Student: The target is a DUF3293 domain-containing protein from a Planctomycetaceae bacterium.

Target sequence: MSRRFARPEPSTRPGDSERLEFRRVSDDRSEQLLEAYRATAYRADVGGTTVELRIGEPADDLSDRTGGQSGIAWAFISAANPGSEQLPQEVNLSRHQSLEAELAGRGFDVFSGWGVPDGDDWEPEVSLLVLGIERDDAVAIGRRFDQVAIVCGRTGGVAELVRCLAEAD

Starting minibinder: MSSEEEIDELYEEFQKIYKELLKYIRSGESGFSKKERKRAENQLYALRWEVLKLYIAMKQALKQQ

Predicted structure:
Amino acid sequence: MSRRFARPEPSTRPGDSERLEFRRVSDDRSEQLLEAYRATAYRADVGGTTVELRIGEPADDLSDRTGGQSGIAWAFISAANPGSEQLPQEVNLSRHQSLEAELAGRGFDVFSGWGVPDGDDWEPEVSLLVLGIERDDAVAIGRRFDQVAIVCGRTGGVAELVRCLAEAD
Amino acid sequence: MSSEEEIDELYEEFQKIYKELLKYIRSGESGFSKKERKRAENQLYALRWEVLKLYIAMKQALKQQ
């Protein structure tokens, strides 16, 4: 088929030229996901104060709540709406309670939180802020709950989007 | 009207109140500072979450009758 345009390609496997083309098409989905996560405030109640985290911004509110200590690993994790597909609220409640129980069983400091979309199109998503959890452990938990991505960071640093599931095409 | 329908209607009325309170908190007429607004919003989200738990429990109790 397409011999009309055929010239010998370099001998590399599919991926040299197609990588750039597939990357751009594949990255449209990733960029849409990143934009949705950037358009969200991640809020939690820590010690009677509401902290707010945003991807790419310093976690200054959270650092104040940890006595200004830098380097404390944290993650913002939801069990709701796995795969970024809305589920009935009673299913999301059950999933949230399972996440709470797992984190409590591991002894982490856990605080109630909400992913609050900037627009009016989406309801706040029930979530948990977890202190003292290393990134790899947080990602493993996100995968167990079928979350596409979570938000992680360290106090004194910036909040980062971290993919948990491989991108599905 | 059945008991299940009554519970559904009560939850719907709560959702209306929730949305009106949230709109008021966000409107600037509340008099809240930025910090107070964020805290009030989170308190309201948490309240709705607790009401959801109660709503689900009441529906489950009816199914067990």

Tutor: All structures and effects here are computed rather than measured, with each effect drawn from a comparison of predicted interfaces.

Student: What does Glu41Asp/Leu52His do? On the binder's second helix, Glu41 forms a salt bridge with target Arg43, and Leu52 rests against target Gln89.

Tutor: The modelled interaction gets much weaker, with no reliable placement of the binder. A shorter acid may struggle to reach Arg43, and histidine may suit the leucine site poorly. The starting design remains the incumbent, the best so far.

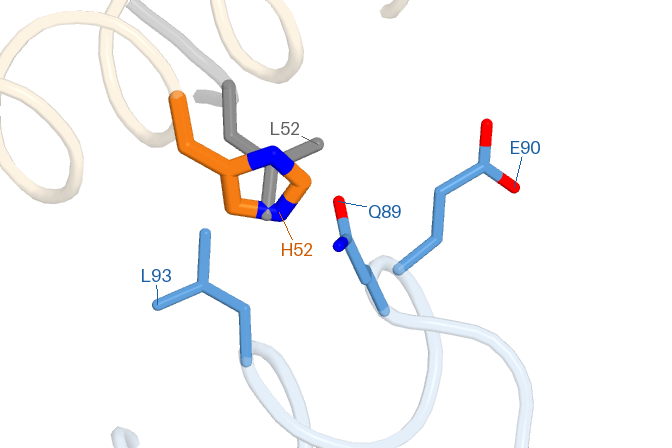
Leu52His beside target Gln89, Glu90 and Leu93, with the old side chain gray, the new one orange and target residues blue. Here and below, any dashes link polar atoms that lie close in one sampled model; a bond that most other predictions lack is treated as absent in the text.

Student: And Glu41Ala/Tyr45Phe? Binder Tyr45 lies against the target's Trp114, Val116 and Pro124.

Tutor: The predicted effect is strongly negative, and the binding position is again uncertain. Alanine cannot form the salt bridge to Arg43, a plausible cause, although tyrosine's hydroxyl disappears too.

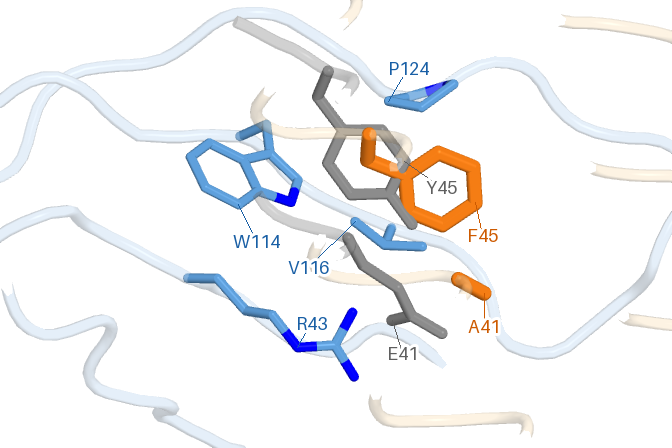
Glu41Ala/Tyr45Phe with target Arg43, Trp114, Val116 and Pro124.

Student: What about Leu52Phe/Lys53Met? These neighbours touch target Gln89 and Leu93, respectively.

Tutor: The pair is predicted to be very damaging. With no dependable arrangement to inspect, I can only suggest that phenylalanine is too bulky against that target helix.

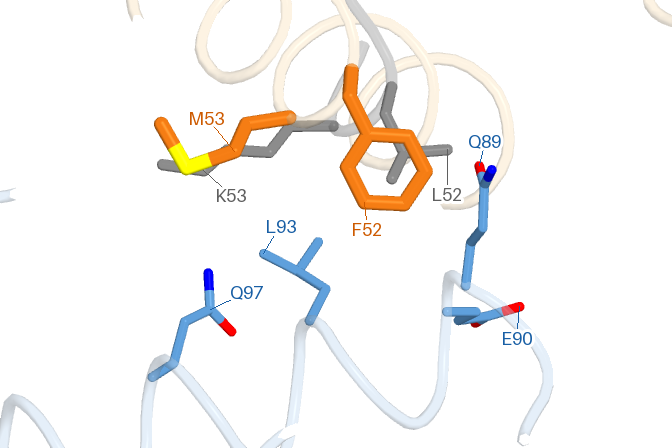
Leu52Phe/Lys53Met near target Gln89, Glu90, Leu93 and Gln97.

Student: How does Tyr45Phe/Trp49His fare? Binder Trp49 covers target Leu93, His96, Trp114 and Val126.

Tutor: The modelled interaction gets stronger, making this the incumbent. Phe45 keeps tyrosine's partners, while His49 only grazes Leu93, His96 and Val126. Hydrogen bonds appear from binder Tyr11, Asn42 and Arg48 to target Gln89, Asp45 and the Pro124 backbone, respectively. Perhaps a smaller ring lets the helices settle differently. Since Tyr45Phe is acceptable here, Glu41Ala looks the likelier culprit earlier.

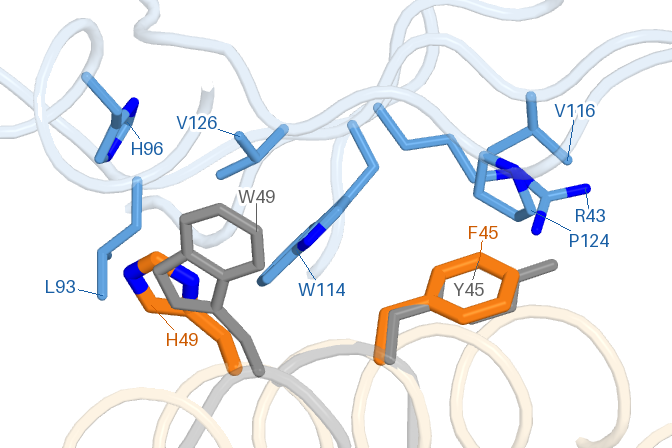
Tyr45Phe/Trp49His among target Leu93, His96, Trp114, Val116, Pro124 and Val126.

Student: Next is Tyr18Leu/Ala46Leu. Tyr18, on the binder's first helix, brushes target Glu123 and Pro124, and Ala46 meets target Trp114.

Tutor: The predicted effect is negative. Leu18 finds target Trp122 and Leu46 still meets Trp114, but the new hydrogen bonds from Asn42 and Arg48 vanish, as does binder Arg26's salt bridge to target Asp120. The greasy contacts apparently fail to repay those polar losses.

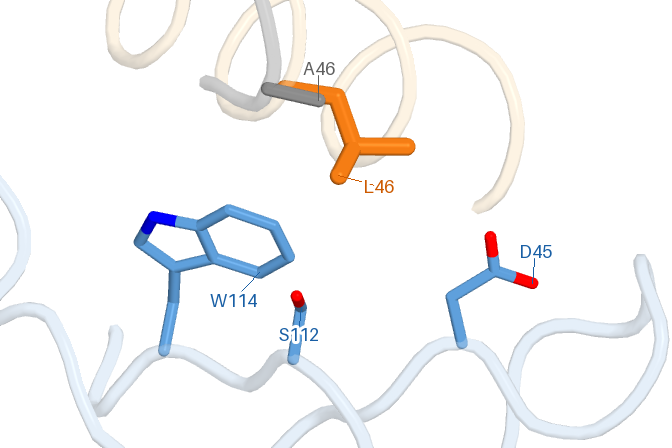
Ala46Leu beside target Asp45, Ser112 and Trp114.

Student: Consider Tyr18Phe/Lys19Tyr/Lys38Glu. Alongside Tyr18's light contacts, binder Lys19 pairs with target Glu123, while Lys38 lies against target Arg43 and pairs with target Glu52.

Tutor: The modelled interaction becomes far weaker, leaving no trustworthy docking. Two lysines that faced acids are gone, and Glu38 could repel Glu52, though the blame cannot be divided.

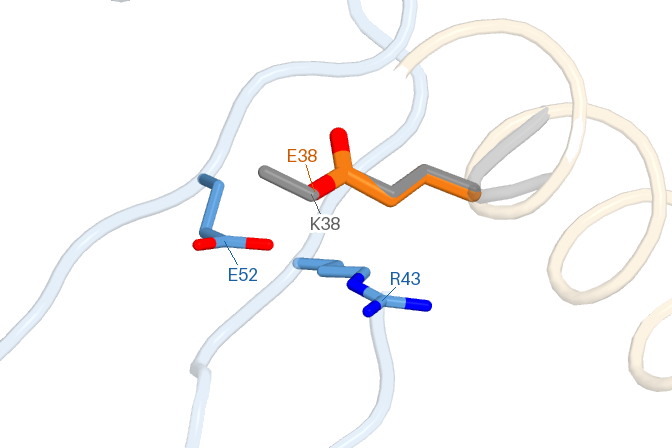
Lys38Glu laid onto the incumbent's pose, with target Arg43 and Glu52.

Student: What happens with Leu10Ala/Leu21Glu/Tyr55Lys? Neither leucine consistently touches the target, and Tyr55 just reaches target Glu90.

Tutor: The combination is predicted to be tolerated, without displacing the incumbent. Lys55 forms a salt bridge with Glu90, positions 10 and 21 stay out of contact, and binder Arg48 loses its backbone hydrogen bond. Gains and losses may cancel.

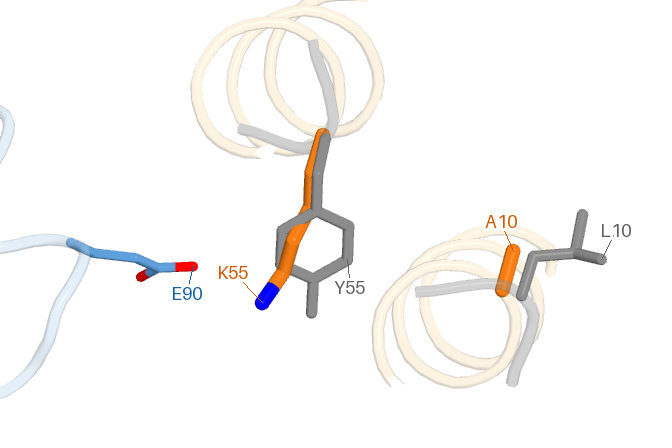
Leu10Ala and Tyr55Lys, shown with target Glu90.

Student: And Lys38Met/Phe45His? That replaces the lysine paired with target Glu52 and the ring against target Trp114, Val116 and Pro124.

Tutor: The predicted effect is roughly neutral, so neither is kept. Met38 lies against target Thr50 and Glu52, His45 retains Trp114 and Pro124, and binder Asn42 stops leaning on Arg43. The Glu52 salt bridge and the Val116 contact both seem dispensable.

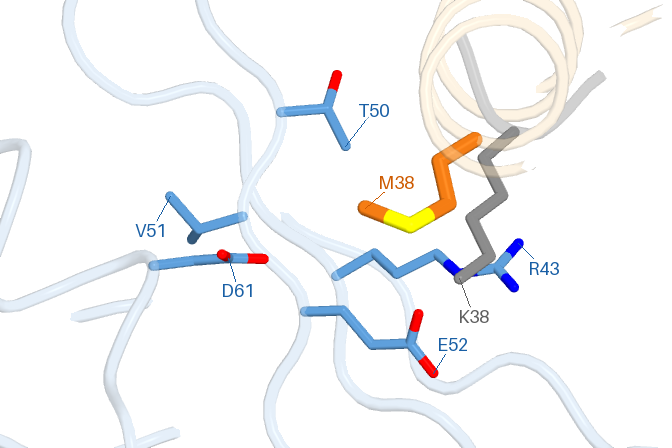
Lys38Met near target Arg43, Thr50, Glu52 and Asp61.

Student: What of Tyr11Val/Phe45Lys? Tyr11 hydrogen-bonds to target Gln89, and Phe45 occupies the patch around target Trp114.

Tutor: This mutant is predicted to be severely damaging and has no settled position on the target. Valine cannot make the hydrogen bond, and lysine would bring a charge onto a nonpolar surface. Either could matter.

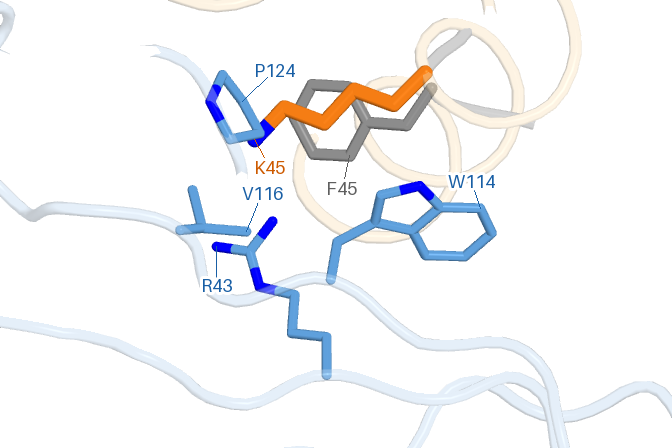
Phe45Lys laid onto the incumbent's pose, with target Arg43, Trp114, Val116 and Pro124.

Student: How about Tyr55Lys/Ile56Val? Tyr55 skims target Glu90, while Ile56 touches both Glu90 and target Leu93.

Tutor: The predicted effect is positive, and both mutations enter the incumbent. Lys55 pairs with Glu90, and the smaller Val56 keeps both contacts, although binder Asp8 now sits near Glu90 and Arg48 loses its backbone bond. The charge pairing probably helps, but Tyr55Lys brought no net gain earlier, so valine or the retained leucines may contribute.

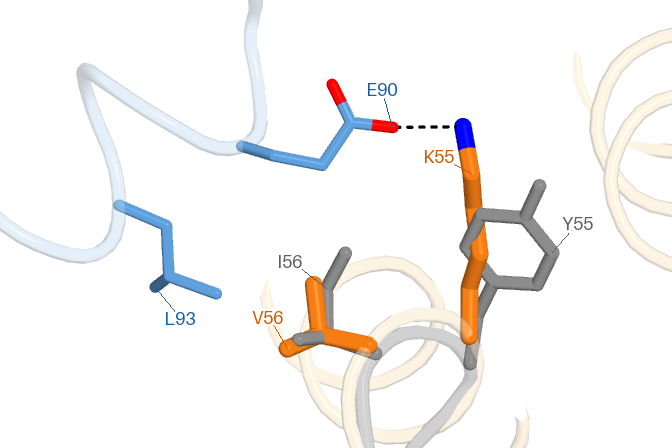
Tyr55Lys/Ile56Val against target Glu90 and Leu93.

Student: What does Lys38Phe/Phe45Lys give? These residues currently face target Arg43 and Glu52, and the target's Trp114 patch, respectively.

Tutor: A much weaker modelled interaction, with no credible placement. Both mutants carrying Lys45 behave this way, which suggests the patch rejects a charge, though Phe38 may add trouble.

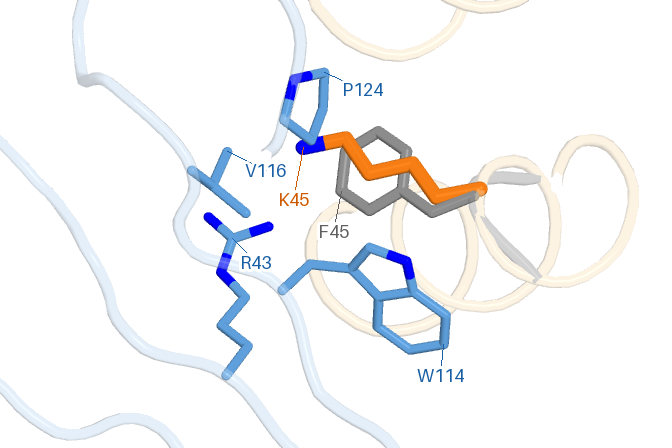
Phe45Lys overlaid on the incumbent's pose, near target Arg43, Trp114, Val116 and Pro124.

Student: Then Asp8Lys/Glu41Lys/Leu52Phe? Asp8 is close to the like-charged target Glu90, Glu41 pairs with target Arg43, and Leu52 touches target Gln89 and Leu93.

Tutor: The predicted effect is heavily negative, and the docking is unresolved. Lys8 might relieve one repulsion, but Lys41 would create another with Arg43, and Phe52 may again crowd the target helix.

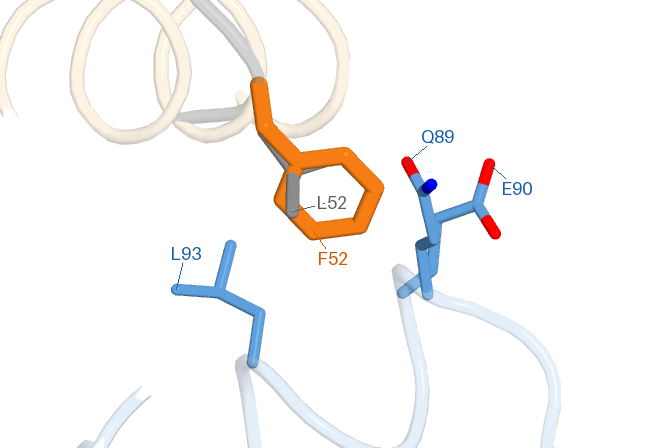
Leu52Phe laid onto the incumbent's pose, with target Gln89, Glu90 and Leu93.

Student: What about Lys38Arg/Lys59Asp? Lys38 pairs with target Glu52, and Lys59 has only a glancing contact with target Glu90.

Tutor: The modelled interaction hardly changes, so the incumbent stays. Arg38 forms salt bridges with target Glu52 and Asp61 and touches Arg43 and Thr50. Asp59 puts a negative charge beside Glu90 while binder Asp8 moves away. The extra bridge may be offset, or simply worth little.

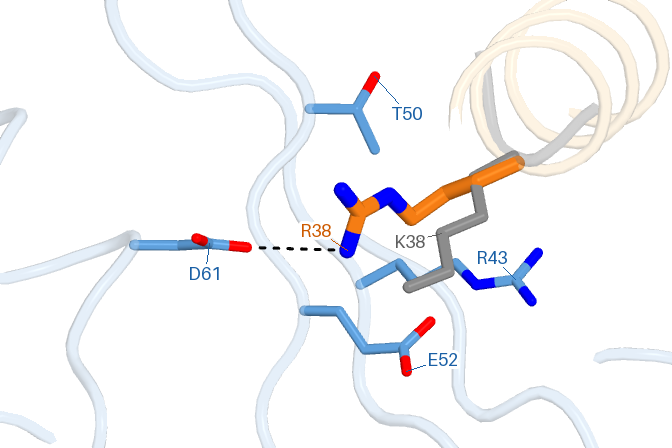
Lys38Arg with target Arg43, Thr50, Glu52 and Asp61.

Student: And Arg39Leu/Phe45Met? Arg39 lightly touches target Thr50, and Phe45 still covers target Trp114, Val116 and Pro124.

Tutor: They are predicted to be damaging. Leu39 makes no lasting contact, though Met45 keeps all three partners. Binder Asn42 trades target Arg43 and Asp45 for Thr50, while binder Lys19 and Leu22 gain target Glu123 and Pro124. These mixed changes don't clearly explain the decline.

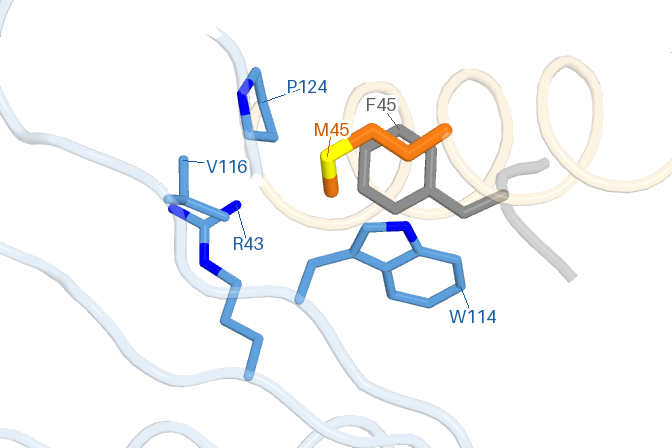
Phe45Met beside target Arg43, Trp114, Val116 and Pro124.

Student: How does Tyr11His/Lys38Pro do? It changes the residues bonded to target Gln89 and Glu52.

Tutor: The pair is predicted to be tolerated, with no gain to carry forward. His11 only grazes Gln89, and Pro38 touches just target Arg43. Neither original bond appears essential, and proline may fit because position 38 is near the start of its helix.

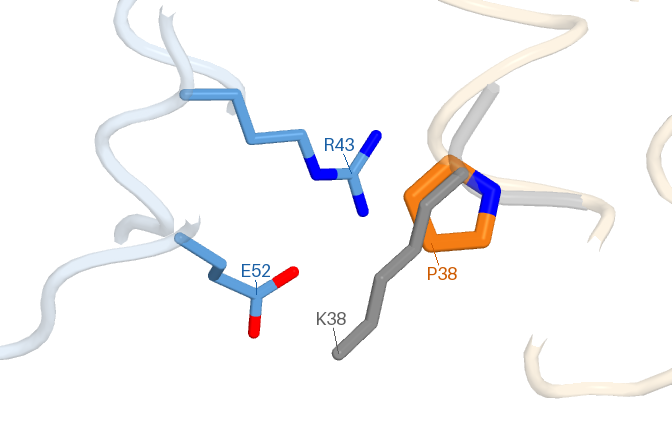
Lys38Pro near target Arg43 and Glu52.

Student: What about His49Met/Leu52Glu? His49 sits loosely by target Leu93, His96 and Val126, and Leu52 rests on Gln89 and Leu93.

Tutor: The modelled interaction weakens sharply. Met49 meets target Trp114 instead, Glu52 of the binder keeps only Gln89, and binder Val56 also loses Leu93. Uncovering that hydrophobic leucine and adding an acid near target Glu90 are plausible costs.

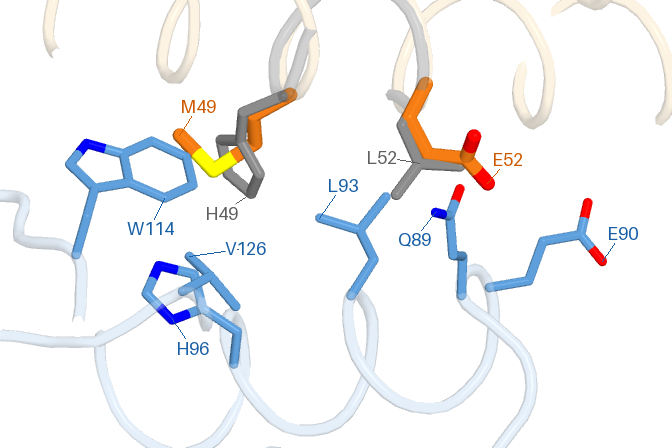
His49Met/Leu52Glu among target Gln89, Glu90, Leu93, His96, Trp114 and Val126.

Student: What comes of Phe32Leu/Phe45Ile/Ala46Arg? Phe32, in the binder's loop, has no regular target contact, while Phe45 and Ala46 both touch target Trp114.

Tutor: This set is predicted to be advantageous and becomes the incumbent. Leu32 stays clear, and Ile45 holds Trp114 and Pro124. Arg46 lies against Trp114, forms a salt bridge with target Asp45 and hydrogen-bonds to target Thr50. Binder Tyr11, Lys19 and Leu22 gain contacts, while Lys38 and Asn42 lose some. Arginine's long stem and charged tip seem well matched to an aromatic ring beside an acid, though its contribution isn't isolated.

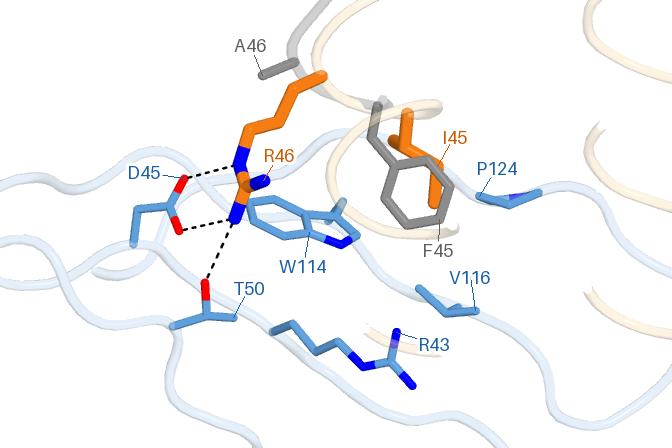
Phe45Ile/Ala46Arg with target Arg43, Asp45, Thr50, Trp114, Val116 and Pro124.

Student: And Tyr11Glu/Arg46Asn? Tyr11 both leans on and hydrogen-bonds to target Gln89, and Arg46 has those three partners.

Tutor: The predicted effect is strongly negative. Glu11 scarcely reaches Gln89, and Asn46 retains only Trp114. Binder Leu22 and Arg26 lose contacts with target Pro124 and the Asp118 backbone. Short, neutral asparagine probably cannot replace arginine, but a new acid near the Glu90 region may also hurt.

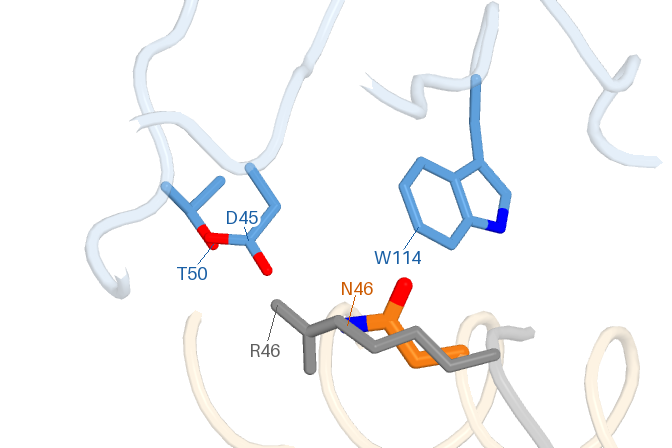
Arg46Asn beside target Asp45, Thr50 and Trp114.

Student: Which design is best overall?

Tutor: The incumbent, carrying Phe32Leu/Tyr45Ile/Ala46Arg/Trp49His/Tyr55Lys/Ile56Val. Its modelled interaction is much stronger than the starting design's, and its interface is confidently predicted.

Final sequence: MSSEEEIDELYEEFQKIYKELLKYIRSGESGLSKKERKRAENQLIRLRHEVLKLKVAMKQALKQQ

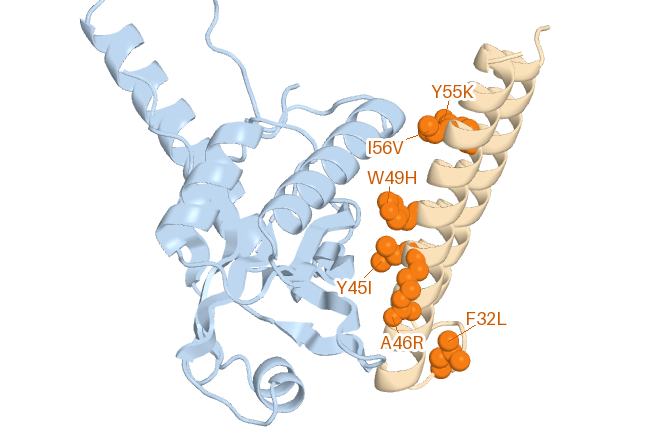
The final complex, with the target pale blue, the binder pale orange and side chains that differ from the start as orange spheres.

Student: So what does this target want from a binder?

Tutor: The predictions favor an uncharged side chain, such as isoleucine or phenylalanine, at binder position 45 against target Trp114 and Pro124, with Arg46 reaching target Asp45 and Thr50. They favor Glu41 opposite target Arg43 and Leu52 against target Gln89 and Leu93, since every mutant altering either fares much worse, albeit always alongside other mutations. Histidine suffices at 49, valine at 56 covers target Leu93, and Lys55 complements target Glu90. On the first helix, Tyr11, Lys19, Leu22 and Arg26 add support, while position 38 on the second accepts varied residues.

The predictions argue against lysine at 45, rings or an acid at 52, and shortening or reversing the acid at 41. Acids at 11 and 38 are also suspect, as both would sit near acidic parts of the target.